A histidine on a loop, just past a helix rich in glutamate, marks the site examined here on 8-oxo-dGTP diphosphatase from Albimonas. The binder is a nanobody of 116 residues. All structures and effects on binding are computed estimates, and none has been tested at the bench.

Target sequence: MTRHPGPLGPAQGDPDEAFALAAPWERPGEEAAAAVYAVDEAGRILMQLRDDLPGLAGAGRWSPFGGGVEPGETLREAAVREFLEETGLHLAPRGLVPWARAISGRASRMRLYTYLARLPAPAEAIRLGEGAGFALWTPRQMRAIPLTQALAEASLALAGRIEAGTLPPLD

Starting nanobody: EVQLQASGGGLVQAGGSLRLSCAASRSISDFIYMGWYRQAPGKQRELVASILRSGRTHYPDSVKGRFAISRDNAENTVYLQMNSLKPEDTAVYYCNTLIKGEGEFWGQGTQVTVSS

Numbering runs sequentially along each chain and follows no antibody scheme. In the starting model, that histidine, target H90, hydrogen bonds with binder Y33 and Y37. The binder's three recognition loops, CDR1 to CDR3, lie along the target helix that carries E77, R81, L84 and E85. Each candidate is built from the best design so far and compared with it.

## Candidate 1: G103K

Q: Does G103K, in CDR3, damage binding to the target?

A: It does; predicted binding suffers badly. Binder G103 hydrogen bonds to target E77 through its backbone, and with lysine there, no reliable placement of the nanobody emerges. Glycine allows close approaches and unusual backbone angles, either of which this loop may need. The starting design stays.

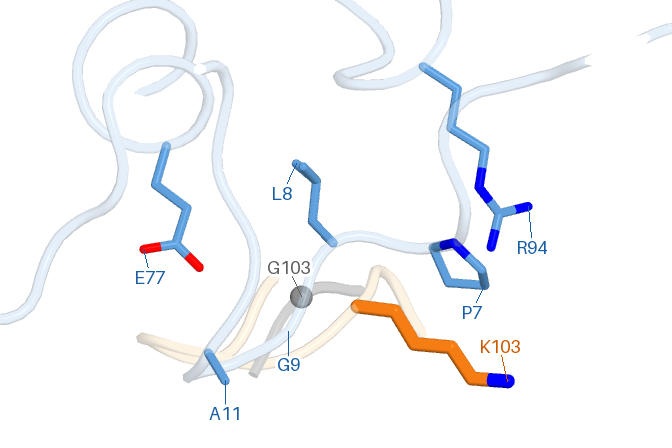
G103K near target E77 and R94, with the old side chain gray, the new one orange and target residues blue. Dashes in these pictures mark polar contacts in a single prediction; a bond that most other predictions lack is treated as absent in the text.

## Candidate 2: R56K/F105W

Q: Does R56K/F105W improve binding, or is it a liability?

A: It improves predicted binding. In CDR2, lysine keeps arginine's hydrogen bond to the backbone of target E85. In CDR3, F105 has no lasting contact, and tryptophan only grazes target H4. Nearby, binder E102 gains a backbone hydrogen bond to target E77, while binder E104 bonds to target H90 and rests against P93. CDR3 may be settling more snugly, though neither swap can be credited alone. Both are carried forward.

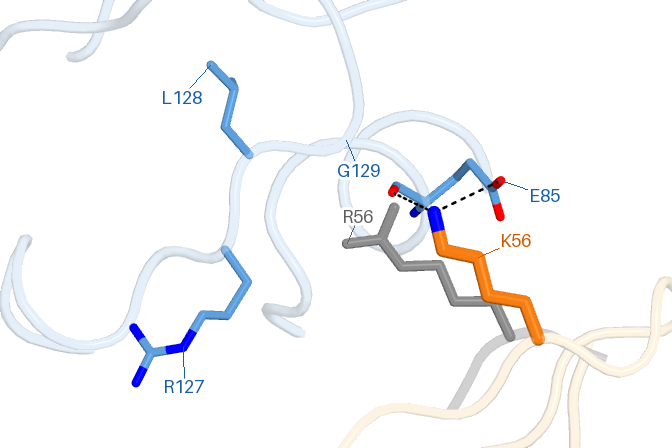
R56K with target E85, R127, L128 and G129.

## Candidate 3: Y33Q

Q: Should we expect Y33Q, in CDR1, to keep, gain or lose binding?

A: It is likely to lose binding. The tyrosine lies against target L84 and H90 and hydrogen bonds to the histidine. Glutamine retains only L84, and binder K100 also loses its salt bridge to target E70. A flexible amide is probably a poor substitute for a broad ring, and Y33 stays.

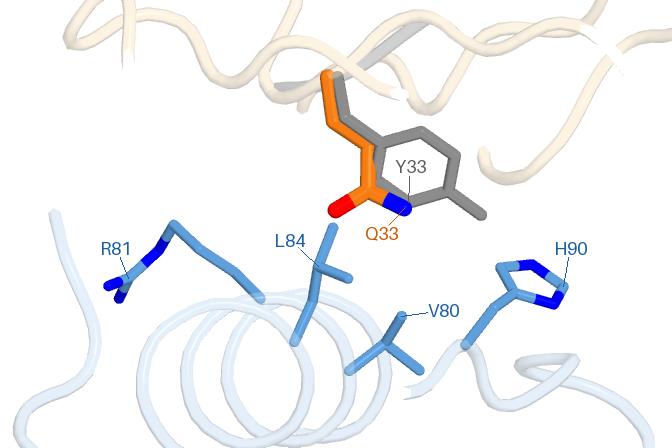
Y33Q with target V80, R81, L84 and H90.

## Candidate 4: Y33H

Q: Does a different ring at this position, Y33H, damage binding?

A: It does; modelled binding suffers. Histidine still meets target L84 but neither packs against nor bonds to H90. Being aromatic seems insufficient without tyrosine's size and reach. The swap is dropped.

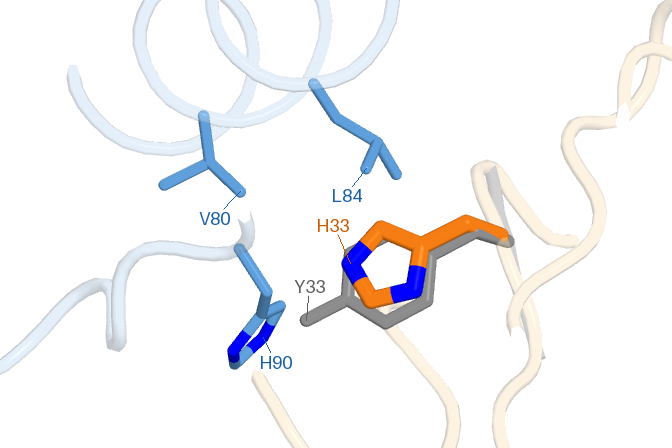
Y33H with target V80, L84 and H90.

## Candidate 5: G103N

Q: Is G103N an improvement or a liability?

A: It is a severe liability in the prediction. The nanobody no longer finds a dependable fit, whereas glycine's backbone bonds to target E77. Small, neutral asparagine fares like long, charged lysine, which suggests that having a side chain at all is the difficulty. G103 remains.

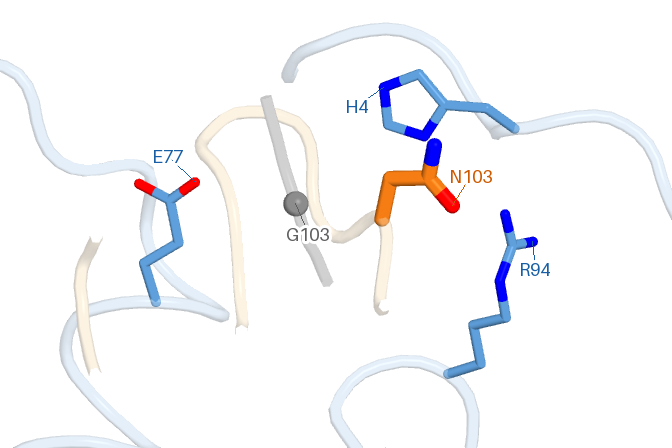
G103N with target H4, E77 and R94.

## Candidate 6: Y33N

Q: Is the Y33N variant expected to keep, gain or lose binding?

A: It is likely to lose a great deal. Where tyrosine spans target L84 and H90, asparagine merely brushes L84, and binder H58 loses its hydrogen bond to that leucine's backbone. Asparagine is smaller than glutamine or histidine and does worse, consistent with a space that needs filling. Tyrosine is retained.

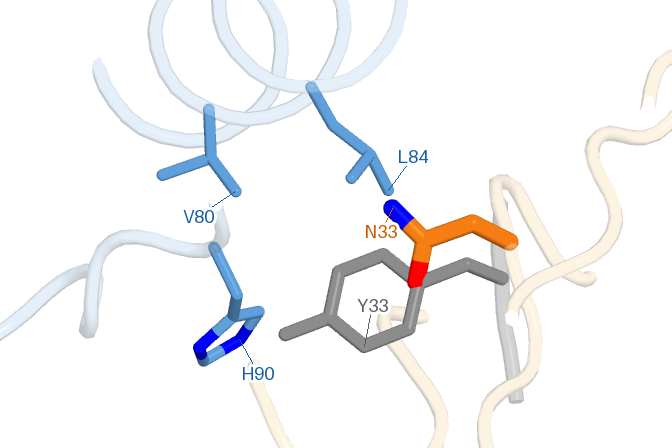
Y33N with target V80, L84 and H90.

## Candidate 7: K56M

Q: Does K56M, in CDR2, harm binding?

A: It doesn't; predicted binding is about stable. Methionine cannot donate lysine's hydrogen bond to the backbone of target E85 and finds no regular partner. Binder Y33 and E104 lose their hydrogen bonds to target H90, as does binder H58 to the backbone of target L84. Meanwhile binder L47 and S50 settle against H90, with S50 also bonding to it, which may offset the losses. With no clear gain, K56 stays.

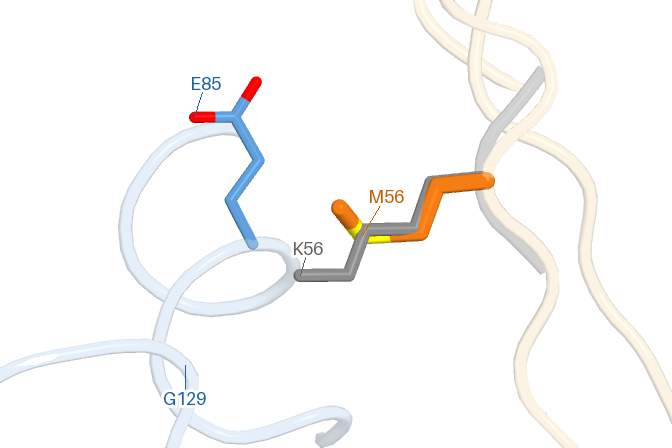
K56M with target E85 and G129.

## Candidate 8: K100N/G101K

Q: Does K100N/G101K, in CDR3, help binding or hinder it?

A: It is predicted to hinder it greatly. Binder K100 forms a salt bridge with target E70, bonds to the backbone of P71 and lies along G72 and E73. Binder G101 uses its backbone to bond with target G72 and E77. Moving the lysine along by one position leaves no trustworthy model of the complex. Losing K100, losing the glycine or both could be responsible, and neither swap is kept.

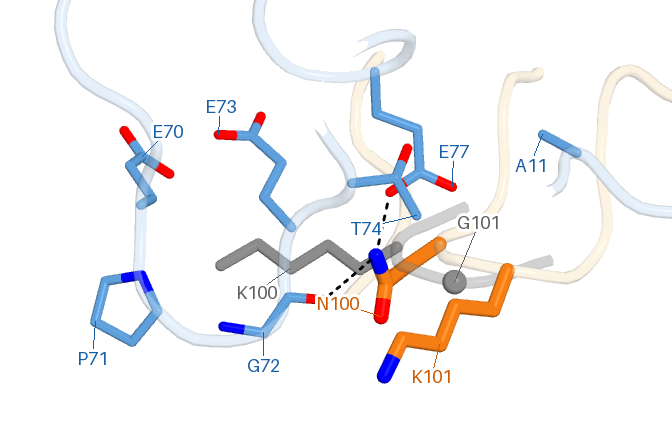
K100N/G101K with target E70, P71, G72, E73 and E77.

## Candidate 9: E104D

Q: Would you expect E104D, in CDR3, to keep, gain or lose binding?

A: It is likely to lose binding. Aspartate stays against target P93 and gains a salt bridge with R94, but gives up glutamate's hydrogen bond to H90. The charge is unchanged, so the shorter reach is the probable cause. E104 stays.

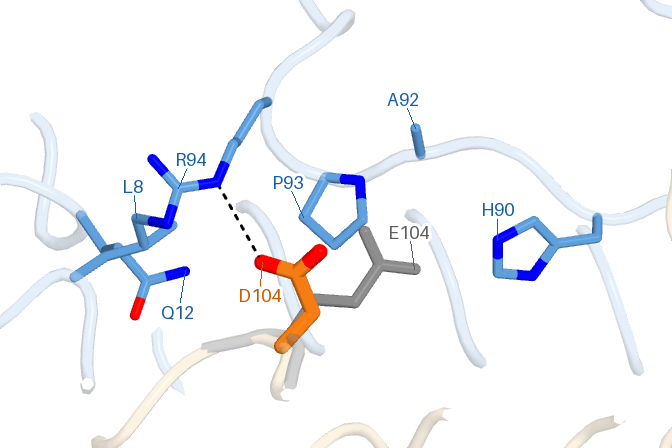
E104D with target H90, A92, P93 and R94.

## Candidate 10: Y33D/L52F

Q: Does Y33D/L52F, spanning CDR1 and CDR2, damage binding?

A: It does; computed binding suffers heavily. Beforehand, binder Y33 covers target L84 and H90, and binder L52 touches target E85. Afterward, the nanobody's position is uncertain. A short, charged aspartate beside a leucine is a reasonable suspect, given the other Y33 swaps, but this pair cannot assign the blame. The candidate is set aside.

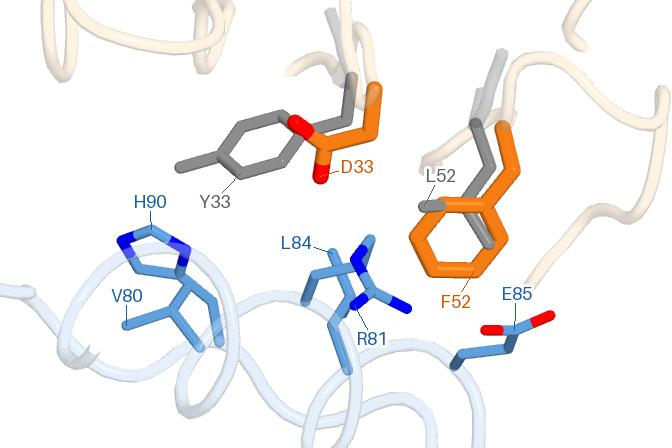
Y33D/L52F with target R81, L84, E85 and H90.

## Candidate 11: E104T

Q: Does E104T improve binding, or is it a liability?

A: It is predicted to be a major liability. Glutamate reaches target H90 and P93, while the threonine variant yields no convincing bound arrangement. Aspartate sacrifices length, and threonine also removes the charge and branches near the backbone, which may explain the larger loss. Glutamate is kept.

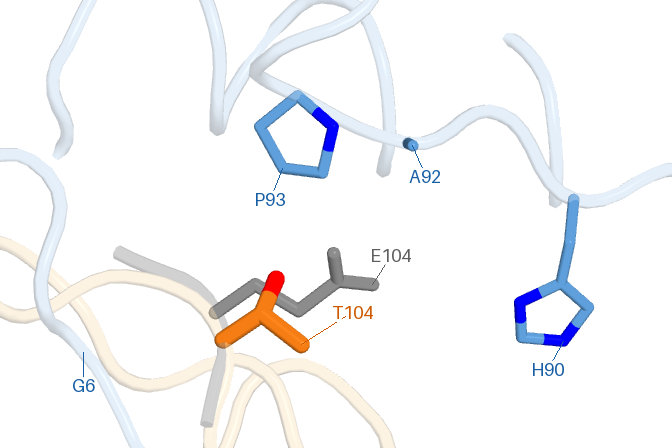
E104T with target H90, A92 and P93.

## Candidate 12: I32F

Q: Is I32F, in CDR1, likely to keep, gain or lose binding?

A: It is likely to lose binding by a wide margin. Binder I32 nestles among target E73, E77 and R81, and with phenylalanine the complex cannot be placed with any assurance. Both residues are hydrophobic, so the rigid ring may simply be too bulky here. I32 remains.

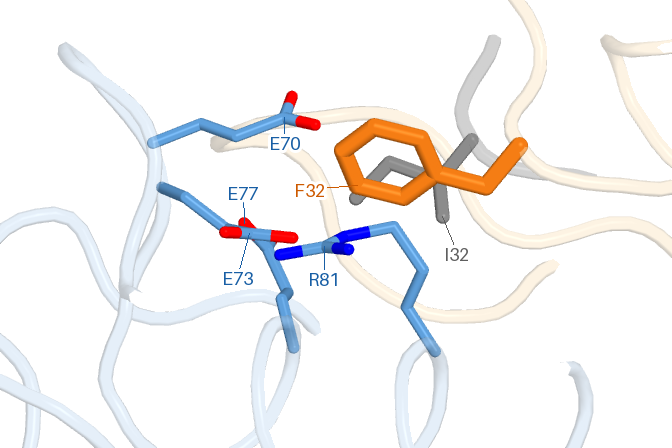
I32F with target E70, E73, E77 and R81.

## Candidate 13: H58I

Q: Does H58I, in CDR2, damage binding?

A: It doesn't; predicted binding improves. Histidine bonds to the backbone of target L84 and touches E85 and G88, whereas isoleucine packs against L84 itself. At target H90, binder E104 gains packing, Y33 loses contact and Y37 loses its hydrogen bond. A nonpolar match for the leucine seems to outweigh those losses, which also suggests that Y33 matters more for its bulk than for its bond to H90. H58I joins the best design so far.

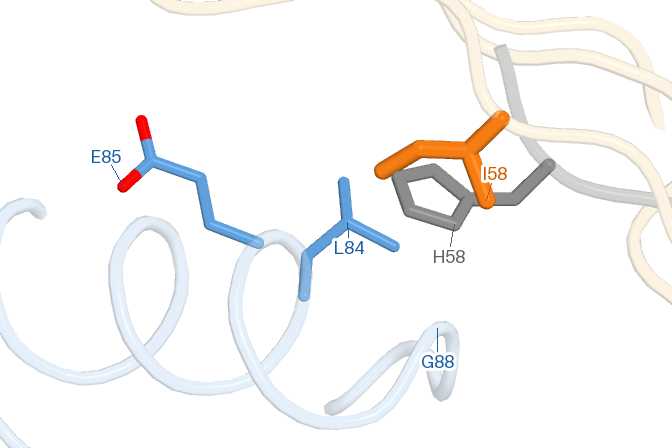
H58I with target L84, E85 and G88.

## Candidate 14: N96R

Q: Is N96R, at the base of CDR3, a benefit or a liability?

A: It is a large liability in the model. Asparagine just skims target H90, and arginine skims H90 through P93 without gripping. Binder E104 loses its bond and packing with H90, while binder Y33, L47 and S50 gain contact with it. The long arginine may disturb CDR3, but the contacts do not explain so large a drop. N96 stays.

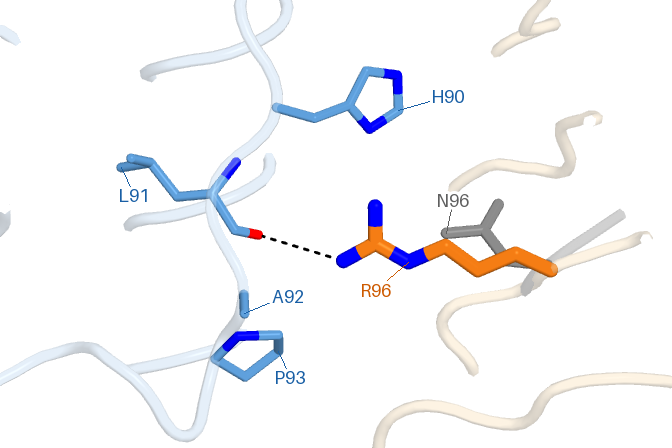
N96R with target H90, L91, A92 and P93.

## Candidate 15: L52F

Q: Should L52F on its own keep, gain or lose binding?

A: It is likely to gain binding. In CDR2, leucine meets only target E85, but phenylalanine spreads over R81, L84 and E85. Binder L47 gains packing on target L84 and G88, and binder K56 on E85, though binder K100 leaves target E73. The flat ring plausibly suits the leucine and the carbon stems of its charged neighbors. This points to Y33D as the trouble in candidate 10, although that design lacks H58I. L52F is carried forward.

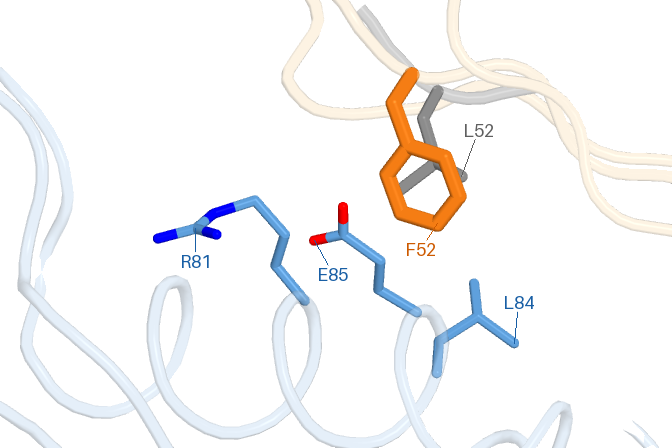
L52F with target R81, L84 and E85.

## Candidate 16: I32K/G101K

Q: Does I32K/G101K, in CDR1 and CDR3, damage binding?

A: It does; predicted binding falls sharply. Binder I32 packs against target E73, E77 and R81, and the backbone of binder G101 bonds to E77. With both lysines, no credible docking emerges despite the nearby acidic residues. Fit may matter more than charge here. G101K also appears in candidate 8 but is never tried alone, so its share is unknown. Both swaps are dropped.

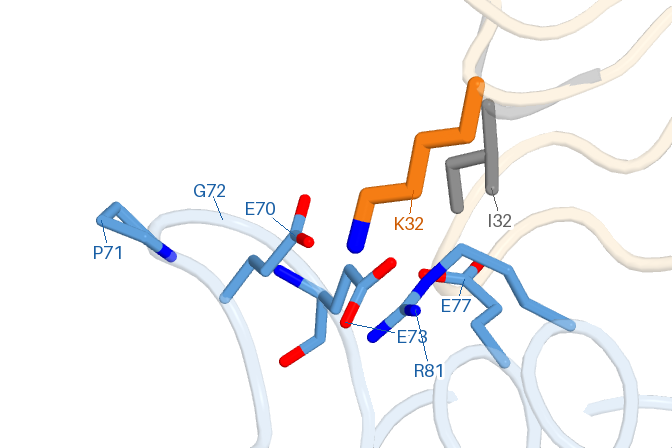
I32K, laid onto the earlier design's pose, with target E70, E73, E77 and R81.

## What this target wants

The best design overall is L52F/R56K/H58I/F105W, predicted to bind far better than the start, with a confidently modelled interface.

Final nanobody: EVQLQASGGGLVQAGGSLRLSCAASRSISDFIYMGWYRQAPGKQRELVASIFRSGKTIYPDSVKGRFAISRDNAENTVYLQMNSLKPEDTAVYYCNTLIKGEGEWWGQGTQVTVSS

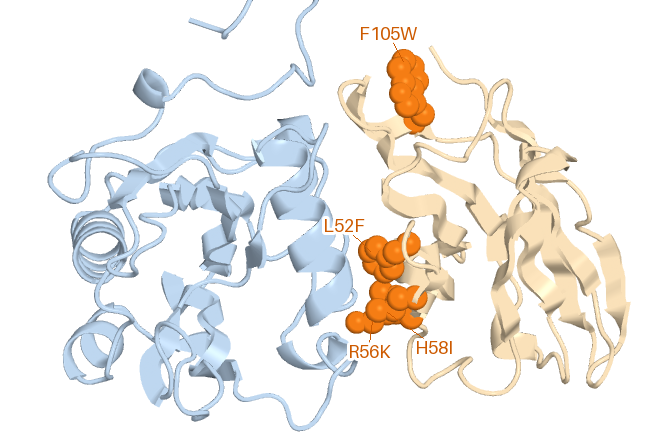
The whole final complex, with the target pale blue, the binder pale orange and side chains that differ from the start as orange spheres.

The predictions favor nonpolar and aromatic cover around target L84, supplied by binder Y33, L47, F52 and I58. Position 33 does best with tyrosine's large ring, while position 32, against target E73, E77 and R81, prefers isoleucine to phenylalanine.

At target E77, they favor backbone hydrogen bonds from binder glycines 101 and 103, with the clearer evidence for G103. Binder L98 also rests on E77, and K100 follows the target loop at P71 and G72. Target H90 is held by binder Y37, W106 and a full-length glutamate at 104. Binder K56 and D61 form salt bridges with target E85 and R127 respectively, although position 56 tolerates methionine in an earlier design.

The predictions argue against side chains at binder position 103, smaller polar residues at 33, shorter ones at 104, arginine at 96 and both paired swaps containing G101K. On this acidic site, they appear to reward a close fit more than added positive charge.